The surface that the binder covers on this HTH hxlR-type domain-containing protein from Bacteroidota spans helices, strands and the loop joining those strands. It combines a ridge of prolines and valines with several arginines and lysines. The binder, an 85-residue minibinder, faces it mainly with helices 1, 2 and 4. All structures and effects on binding described here are computed, and should be read as plausible estimates rather than measurements.

Target sequence: MKTTISCPLHYTMSLIGTKWKPLVLFHLLDGPLRSGVLQKKVPEISNKMFTQTVRELEKDGLVARKVYPVVPPKVEYKLTSRGLSLKDILKGLDQWGENDLKQ

Starting binder sequence: SDEEIRRYLRIAREGLAALKQGQGDMEDMVVFLEEVAQLVGPEDFEEMLELLQVLMVIAEERGEEDYKEMGRALYQAVQERAARQ

Backbone model:
Amino acid sequence: MKTTISCPLHYTMSLIGTKWKPLVLFHLLDGPLRSGVLQKKVPEISNKMFTQTVRELEKDGLVARKVYPVVPPKVEYKLTSRGLSLKDILKGLDQWGENDLKQ
Amino acid sequence: SDEEIRRYLRIAREGLAALKQGQGDMEDMVVFLEEVAQLVGPEDFEEMLELLQVLMVIAEERGEEDYKEMGRALYQAVQERAARQ
């Protein structure tokens, strides 16, 4: 943030307020996922946007990356404790969407 | 450690060879190379640049422009670090 936060919601949106970040976080609620599996759970995301999204989530301490130094290399993502603290918010958004879609 | 960094560089080289043969995921390889690039020091910059060139060649062969661009960005970042030595 450059100078100020107008309200706590503004701060929250500065961390997760893009199209892709809540979707990535949501699909990690049930545990770690291989990079490719996670990407497939977020349809239409490009390779570049996926990589940028997970990097930003990692930089903000919401997602942790686990790199397995084997041949070929393997990468997993998981929620940190901070990322897991968003669980009820993320599930609430999903539930609201489910209810609204029934209209 | 220096030994861990050299092991990671070896894994990167072998991983790129495997990727060229259709084994492994391009995304995993790019992320691994990003991790290694953050760890390498001056004595390893040249090898790191060579590995990133191999990645970009593979990405081009597969028409994966996003991964090619990401490889180029990493290459430029390492190259800028090398120039500051």

Every mutation is in the binder, and each mutant is built from and compared with the best design so far.

## Mutant 1: positions 7, 11 and 25

When Arg7Tyr + Ile11Phe + Asp25Tyr is introduced, predicted binding is greatly weakened. In helix 1, Tyr7 makes no lasting contact, while Phe11 adds the target's Val70 to its existing partners, Pro69 and Val71. The binder's Tyr8, however, leaves Pro69. Loop residue 25 trades a salt bridge with the target's Arg34 for simple packing, which may contribute to the loss.

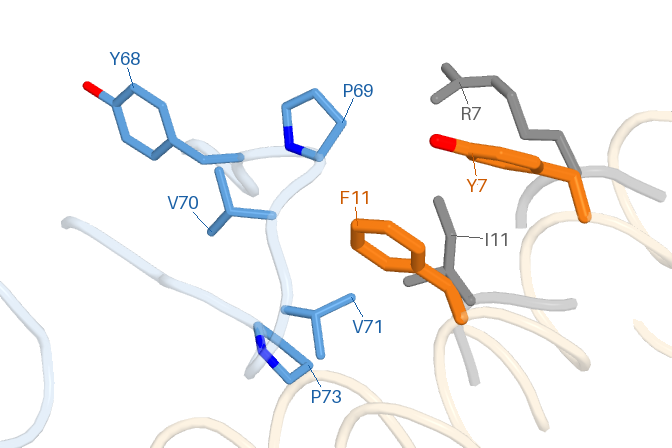
Ile11Phe and Arg7Tyr near the target's Pro69, Val70 and Val71, with old side chains gray, new ones orange and target residues blue. Only one of the repeated predictions is pictured each time, with dashes for its possible hydrogen bonds; the discussion ignores those that don't recur across predictions.

## Mutant 2: positions 11, 31 and 67

Should Ile11Lys + Val31Met + Tyr67Leu be adopted, the target is expected to be held much more weakly. Lys11 keeps the target's Pro69 but loses Val71, and a charge seems ill suited to this nonpolar ridge. Met31, in helix 2, shifts from the target's Arg65 toward Ser35 and Thr51, while Leu67, in helix 4, only grazes Asn47. No single mutation can be blamed.

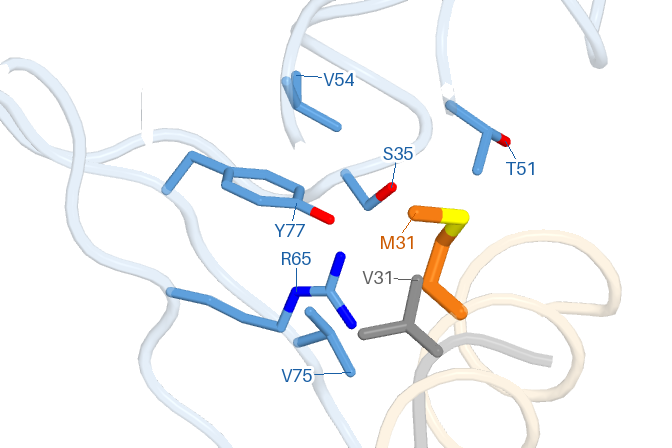
Val31Met among the target's Ser35, Thr51, Arg65 and Val75.

## Mutant 3: positions 5, 31 and 67

The Ile5Ala + Val31Met + Tyr67Phe variant roughly keeps its predicted affinity. Position 5, in helix 1, lies outside the interface, and Phe67 meets the target's Asn47 as tyrosine did. Met31 rests against the target's Phe50, Thr51 and Val75. Methionine can evidently be accommodated here, which points toward the other mutations in mutant 2. The starting design remains the reference.

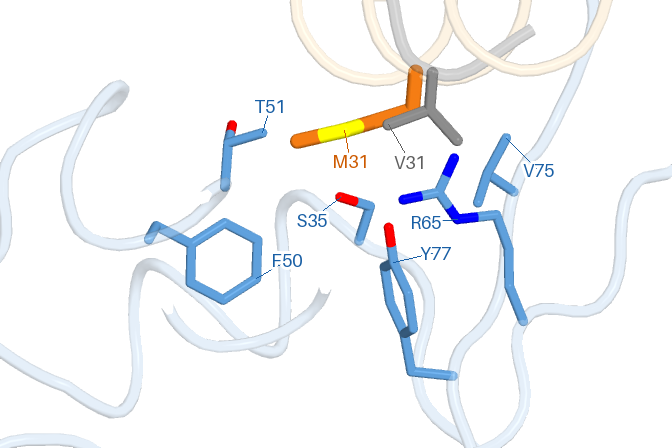
Val31Met beside the target's Phe50, Thr51 and Val75.

## Mutant 4: positions 27, 29 and 69

With Glu27Asp + Met29Phe + Glu69Phe, computed binding goes down sharply. In helix 2, Glu27 hydrogen-bonds to the target's Ser35 and lies against Phe50, whereas the shorter aspartate reaches only Gly36. Phe29 preserves the contact with the target's Pro73, but Phe69, in helix 4, gives up a salt bridge to Lys48 and finds no replacement. Neither new ring gains a partner.

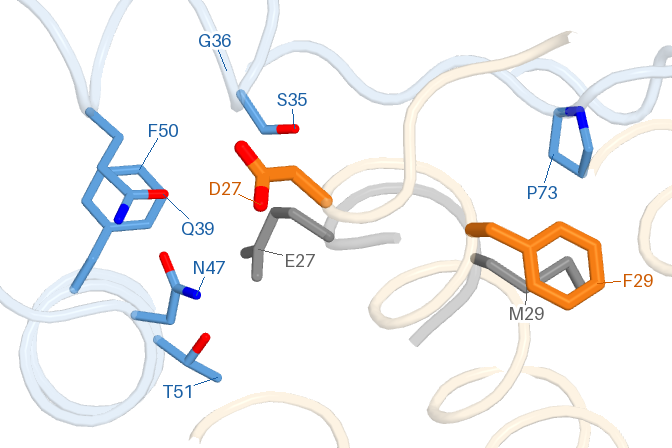
Glu27Asp and Met29Phe with the target's Ser35, Gly36, Phe50 and Pro73.

## Mutant 5: positions 11, 31 and 70

Judged against the best design so far, Ile11Met + Val31Ile + Met70Ser confers diminished predicted binding. Ile31 has the same partners as valine, but Ser70, in helix 4, appears too short to replace methionine against the target's Thr51. Met11 adds the target's Val70 while the binder's Tyr8 leaves Pro69, as in mutant 1, so reshaping position 11 may disturb its neighbor.

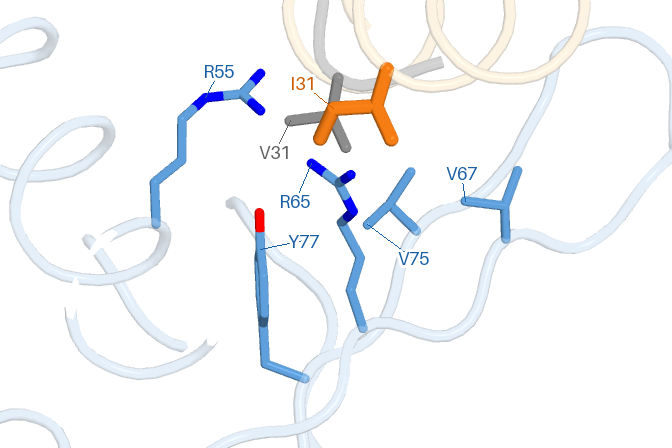
Val31Ile near the target's Arg65 and Val75.

## Mutant 6: positions 7, 23 and 34

The outcome of Arg7Val + Gln23Met + Glu34Pro is a large predicted loss of binding. The mutant cannot be placed reliably on the target, so its contacts are unknown. Arg7 and loop residue Gln23 were marginal to the interface, but Glu34 formed salt bridges with the target's Arg55 and Arg65. Proline removes that charge and probably distorts helix 2, making it the likeliest cause.

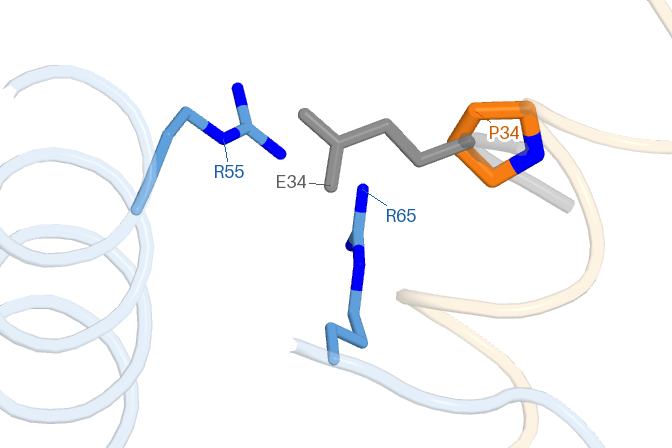
Glu34Pro with the target's Arg55 and Arg65.

## Mutant 7: position 15

When Gly15Ala is introduced, modelled binding is essentially unchanged. The added methyl group in helix 1 settles against the target's Pro73, which glycine only brushed, and the binder's Ile11 moves from Val71 to Val70. There is room for alanine, but no clear benefit here, and it is not retained.

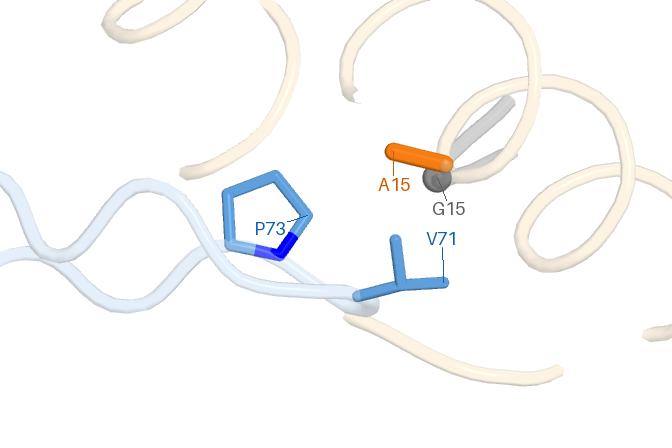
Gly15Ala beside the target's Val71 and Pro73.

## Mutant 8: positions 7, 14 and 28

Should Arg7Gly + Glu14Ala + Asp28Glu be adopted, the target is predicted to be held about equally tightly. In helix 1, Arg7 had little contact to lose, and Ala14 still meets the target's Val71. In helix 2, Glu28 conserves the salt bridge to the target's Arg34 and adds a hydrogen bond to the Val75 backbone. Either acid seems acceptable there, and the starting design stands.

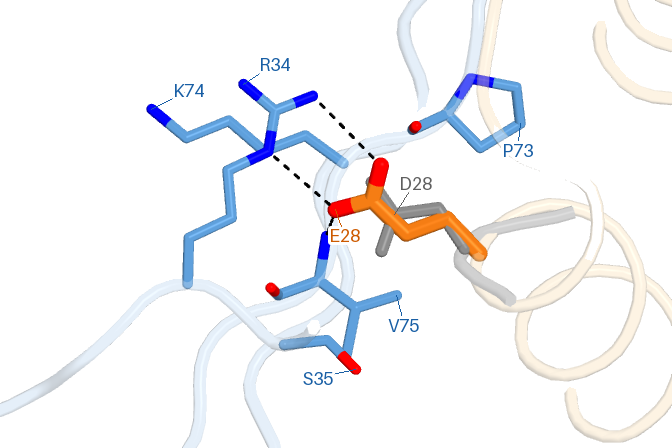
Asp28Glu with the target's Arg34, Lys74 and Val75.

## Mutant 9: positions 28, 66 and 70

The Asp28Val + Asp66His + Met70Gln variant loses predicted affinity. Val28 gains the target's Pro73 but cannot pair with Arg34. In helix 4, His66 exchanges a hydrogen bond to the target's Lys48 backbone for one to Thr51, and Gln70 leaves Thr51 to hydrogen-bond with Arg55. Removing two acids from a binder facing a basic surface plausibly outweighs the new bonds.

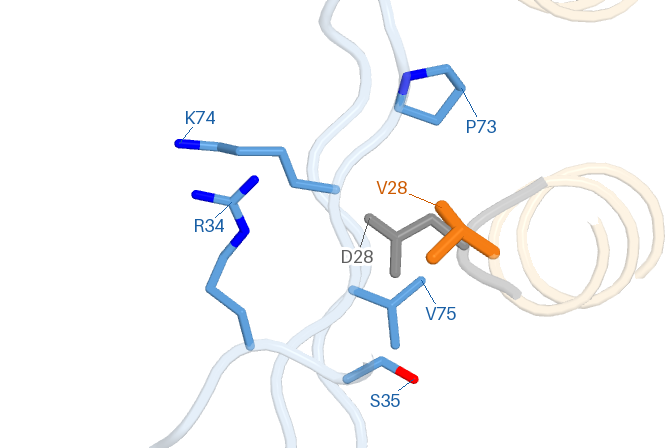
Asp28Val with the target's Arg34, Pro73, Lys74 and Val75.

## Mutant 10: positions 5, 31 and 70

With Ile5Ala + Val31Met + Met70Glu, predicted binding goes up. Glu70 replaces packing against the target's Thr51 with a salt bridge to Arg55. Met31 now covers Thr51, keeps Arg65 and Val75, and forms a backbone hydrogen bond with Arg65. The bridge from the binder's Glu69 to Lys48 disappears, so it seems dispensable. Mutant 3 shared the first two mutations without gaining, which suggests Glu70 matters, although that mutant also differed at position 67. All three mutations are carried forward.

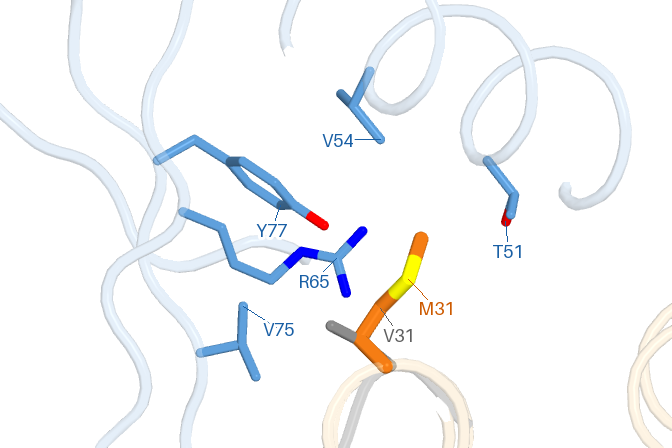
Val31Met among the target's Thr51, Arg65 and Val75.

## Mutant 11: position 32

Judged against the best design so far, Phe32Ile confers greatly diminished computed binding. From helix 2, phenylalanine spans the target's Val67, Pro69 and Pro73, and isoleucine misses Pro69. The binder's Glu27 also loses a hydrogen bond to Thr51. Branching close to the backbone may limit isoleucine's reach or suit the helix poorly. Here the loss belongs to one mutation.

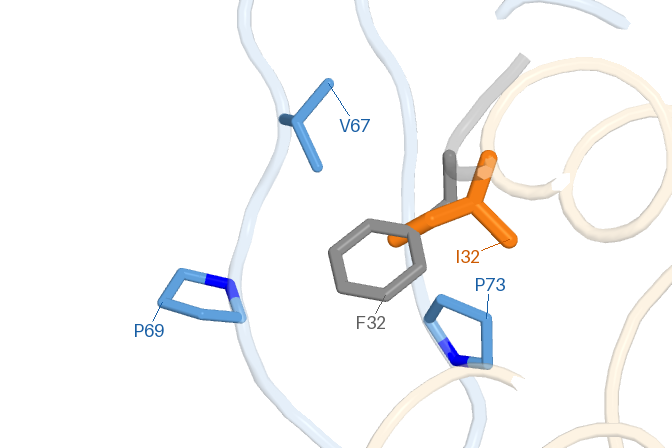
Phe32Ile against the target's Val67, Pro69 and Pro73.

## Mutant 12: positions 14, 28 and 35

The outcome of Glu14Ser + Asp28Thr + Glu35Gln is a steep fall in predicted binding. Ser14 still touches the target's Val71. Thr28, however, loses both the salt bridge to Arg34 and the hydrogen bond to the Val75 backbone. Gln35, in helix 2, keeps the target's Val67 but no longer pairs with Arg65. As in mutant 9, neutralizing acids that face basic residues is the probable cost.

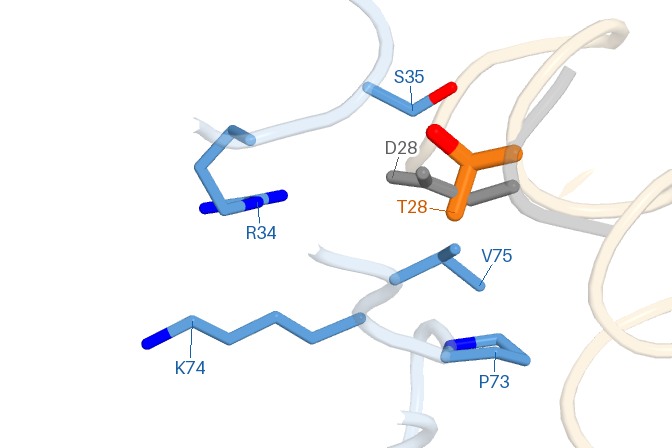
Asp28Thr with the target's Arg34, Pro73, Lys74 and Val75.

## Mutant 13: positions 31, 35 and 74

When Met31Val + Glu35Tyr + Leu74Val is introduced, predicted binding is weakened. Returning to Val31 forfeits the target's Thr51 and the backbone hydrogen bond with Arg65. Tyr35 avoids glutamate's unfavorable approach to the target's Glu58, but also loses the Arg65 salt bridge. Position 74, in helix 4, has no stable target contact either way, so the looser hold on Arg65 is the most visible explanation.

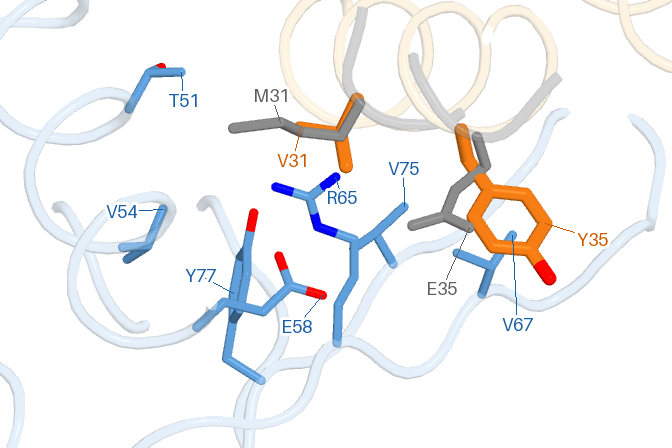
Met31Val and Glu35Tyr with the target's Thr51, Glu58, Arg65, Val67 and Val75.

## Mutant 14: position 27

Should Glu27Tyr be adopted, the target is expected to be held more tightly. Glutamate touched the target's Phe50 and hydrogen-bonded to Thr51. Tyrosine nestles among Ser35, Phe50, Thr51 and Tyr77, and hydrogen-bonds to Tyr77, although the binder's Met31 leaves Thr51. A large ring with a polar tip appears to suit this partly aromatic site, where the short aspartate of mutant 4 reached little. Tyr27 is carried forward.

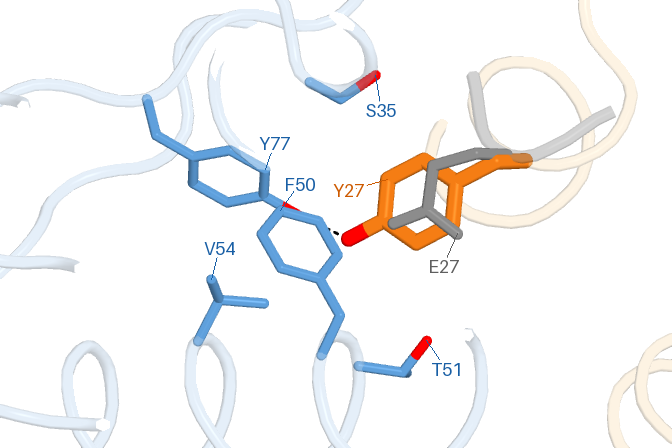
Glu27Tyr among the target's Ser35, Phe50, Thr51 and Tyr77.

## Mutant 15: position 20

The Lys20Arg variant keeps about the same predicted affinity. Neither side chain at this helix 1 position engages the target, and the charge is conserved, so little change would be expected. Lysine stays.

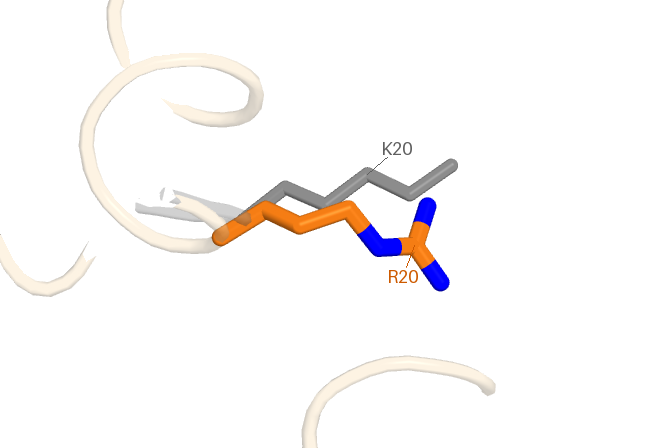
Lys20Arg, with no target residue near enough to be drawn.

## Mutant 16: positions 11, 28 and 29

With Ile11Tyr + Asp28Tyr + Met29Ile, computed binding goes down steeply, and no dependable bound arrangement emerges. Ile11 had rested against the target's Pro69 and Val70, and Met29 against Pro73. Asp28 had paired with Arg34 and hydrogen-bonded to Ser35. Losing that acid and crowding the interface with two rings are plausible causes, but there are no new contacts to check them against.

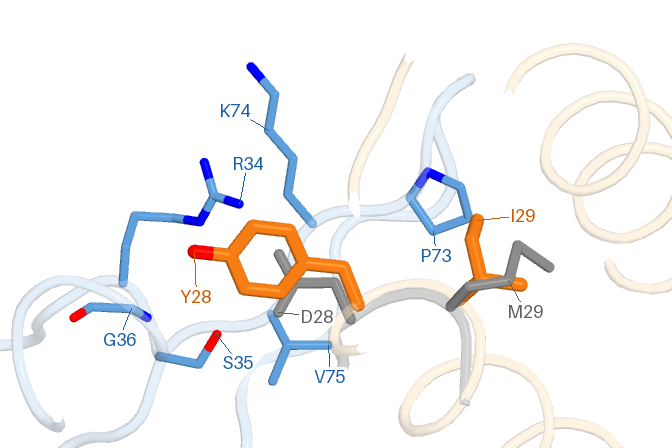
Asp28Tyr and Met29Ile, laid onto the earlier design's pose, near the target's Arg34, Ser35 and Pro73.

## Mutant 17: positions 32, 35 and 67

Judged against the best design so far, Phe32Leu + Glu35Tyr + Tyr67Leu confers much diminished predicted binding. Leu32 retains only the target's Pro73, losing Val67 and Pro69, and Tyr35 again gives up the Arg65 salt bridge. Leu67 meets the target's Asn47, but the binder's Tyr27 parts from Tyr77. Contacts thus loosen along helix 2, and the responsible mutation is not isolated.

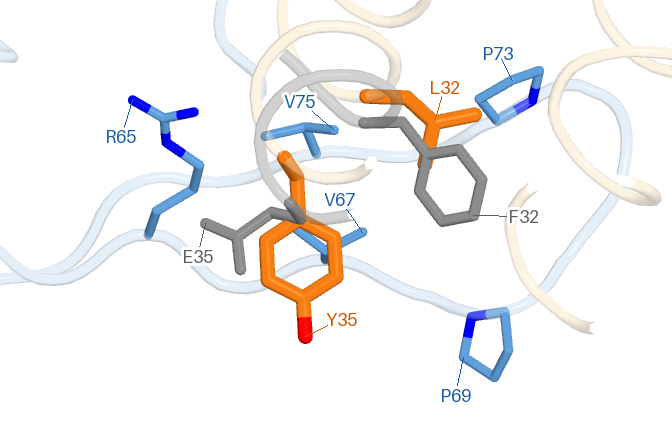
Phe32Leu and Glu35Tyr with the target's Arg65, Val67, Pro69 and Pro73.

## Mutant 18: positions 15, 32 and 73

The outcome of Gly15Ala + Phe32Leu + Ala73Arg is a predicted gain in binding. This time Leu32 spans the target's Val67, Pro69 and Pro73, so leucine need not cause the loosening seen in mutant 17. Ala15 joins it against Pro73, perhaps complementing the smaller side chain. Arg73, in helix 4, sits near the target's Arg55, a nominally repulsive pairing. The contacts do not fully explain the gain, and all three mutations are kept together.

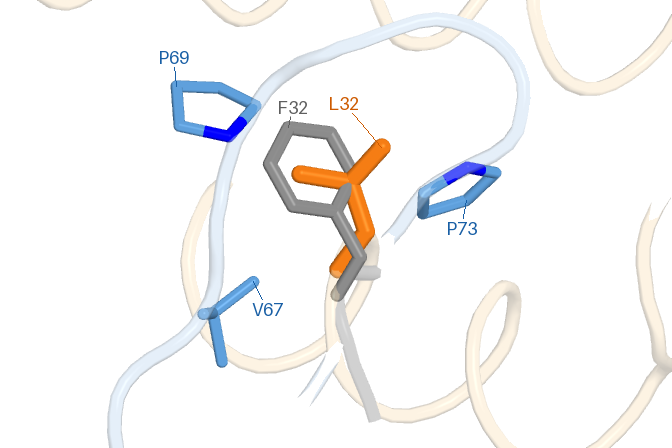
Phe32Leu against the target's Val67, Pro69 and Pro73.

## The resulting design

Mutant 18 is the best design overall, with a confidently modelled interface and far better predicted binding than the start. It carries Ile5Ala + Gly15Ala + Glu27Tyr + Val31Met + Phe32Leu + Met70Glu + Ala73Arg.

Final binder sequence: SDEEARRYLRIAREALAALKQGQGDMYDMVMLLEEVAQLVGPEDFEEMLELLQVLMVIAEERGEEDYKEEGRRLYQAVQERAARQ

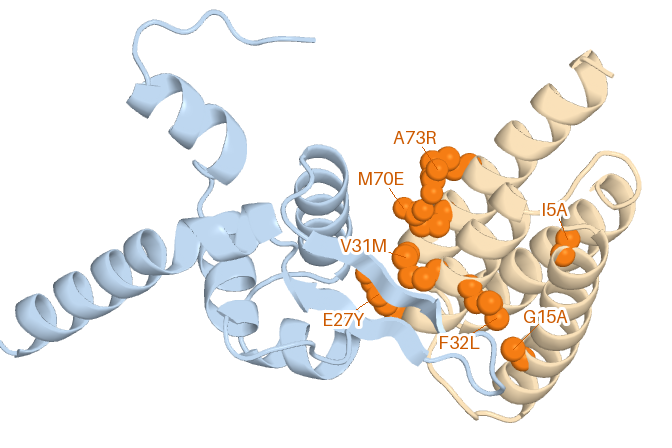
The whole final complex, with the target pale blue, the binder pale orange and side chains that differ from the start as orange spheres.

## What the target wants from a binder

The predictions favor an interface centered on helix 2, with acids facing the target's arginines: aspartate or glutamate at binder position 28 for Arg34, Glu34 for Arg55 and Arg65, and Glu70 for Arg55. Glu35 also seems worth keeping, although its bridge to Arg65 is absent from the final model.

Between these charges, the models favor tyrosine at binder position 27, beside the target's Phe50 and Tyr77, the clearest single gain. Methionine fits position 31, over Arg65 and Val75. Position 32 needs a nonpolar side chain spanning Val67, Pro69 and Pro73: phenylalanine, or leucine in the final combination. The binder's Tyr8, Ile11 and Ala15 cover the rest of that ridge.

The predictions argue against isoleucine at position 32. Less directly, since these mutations came in groups, they also discourage neutralizing positions 28 or 35, placing proline in helix 2, shortening position 27, and putting a charge or a bulky ring at position 11.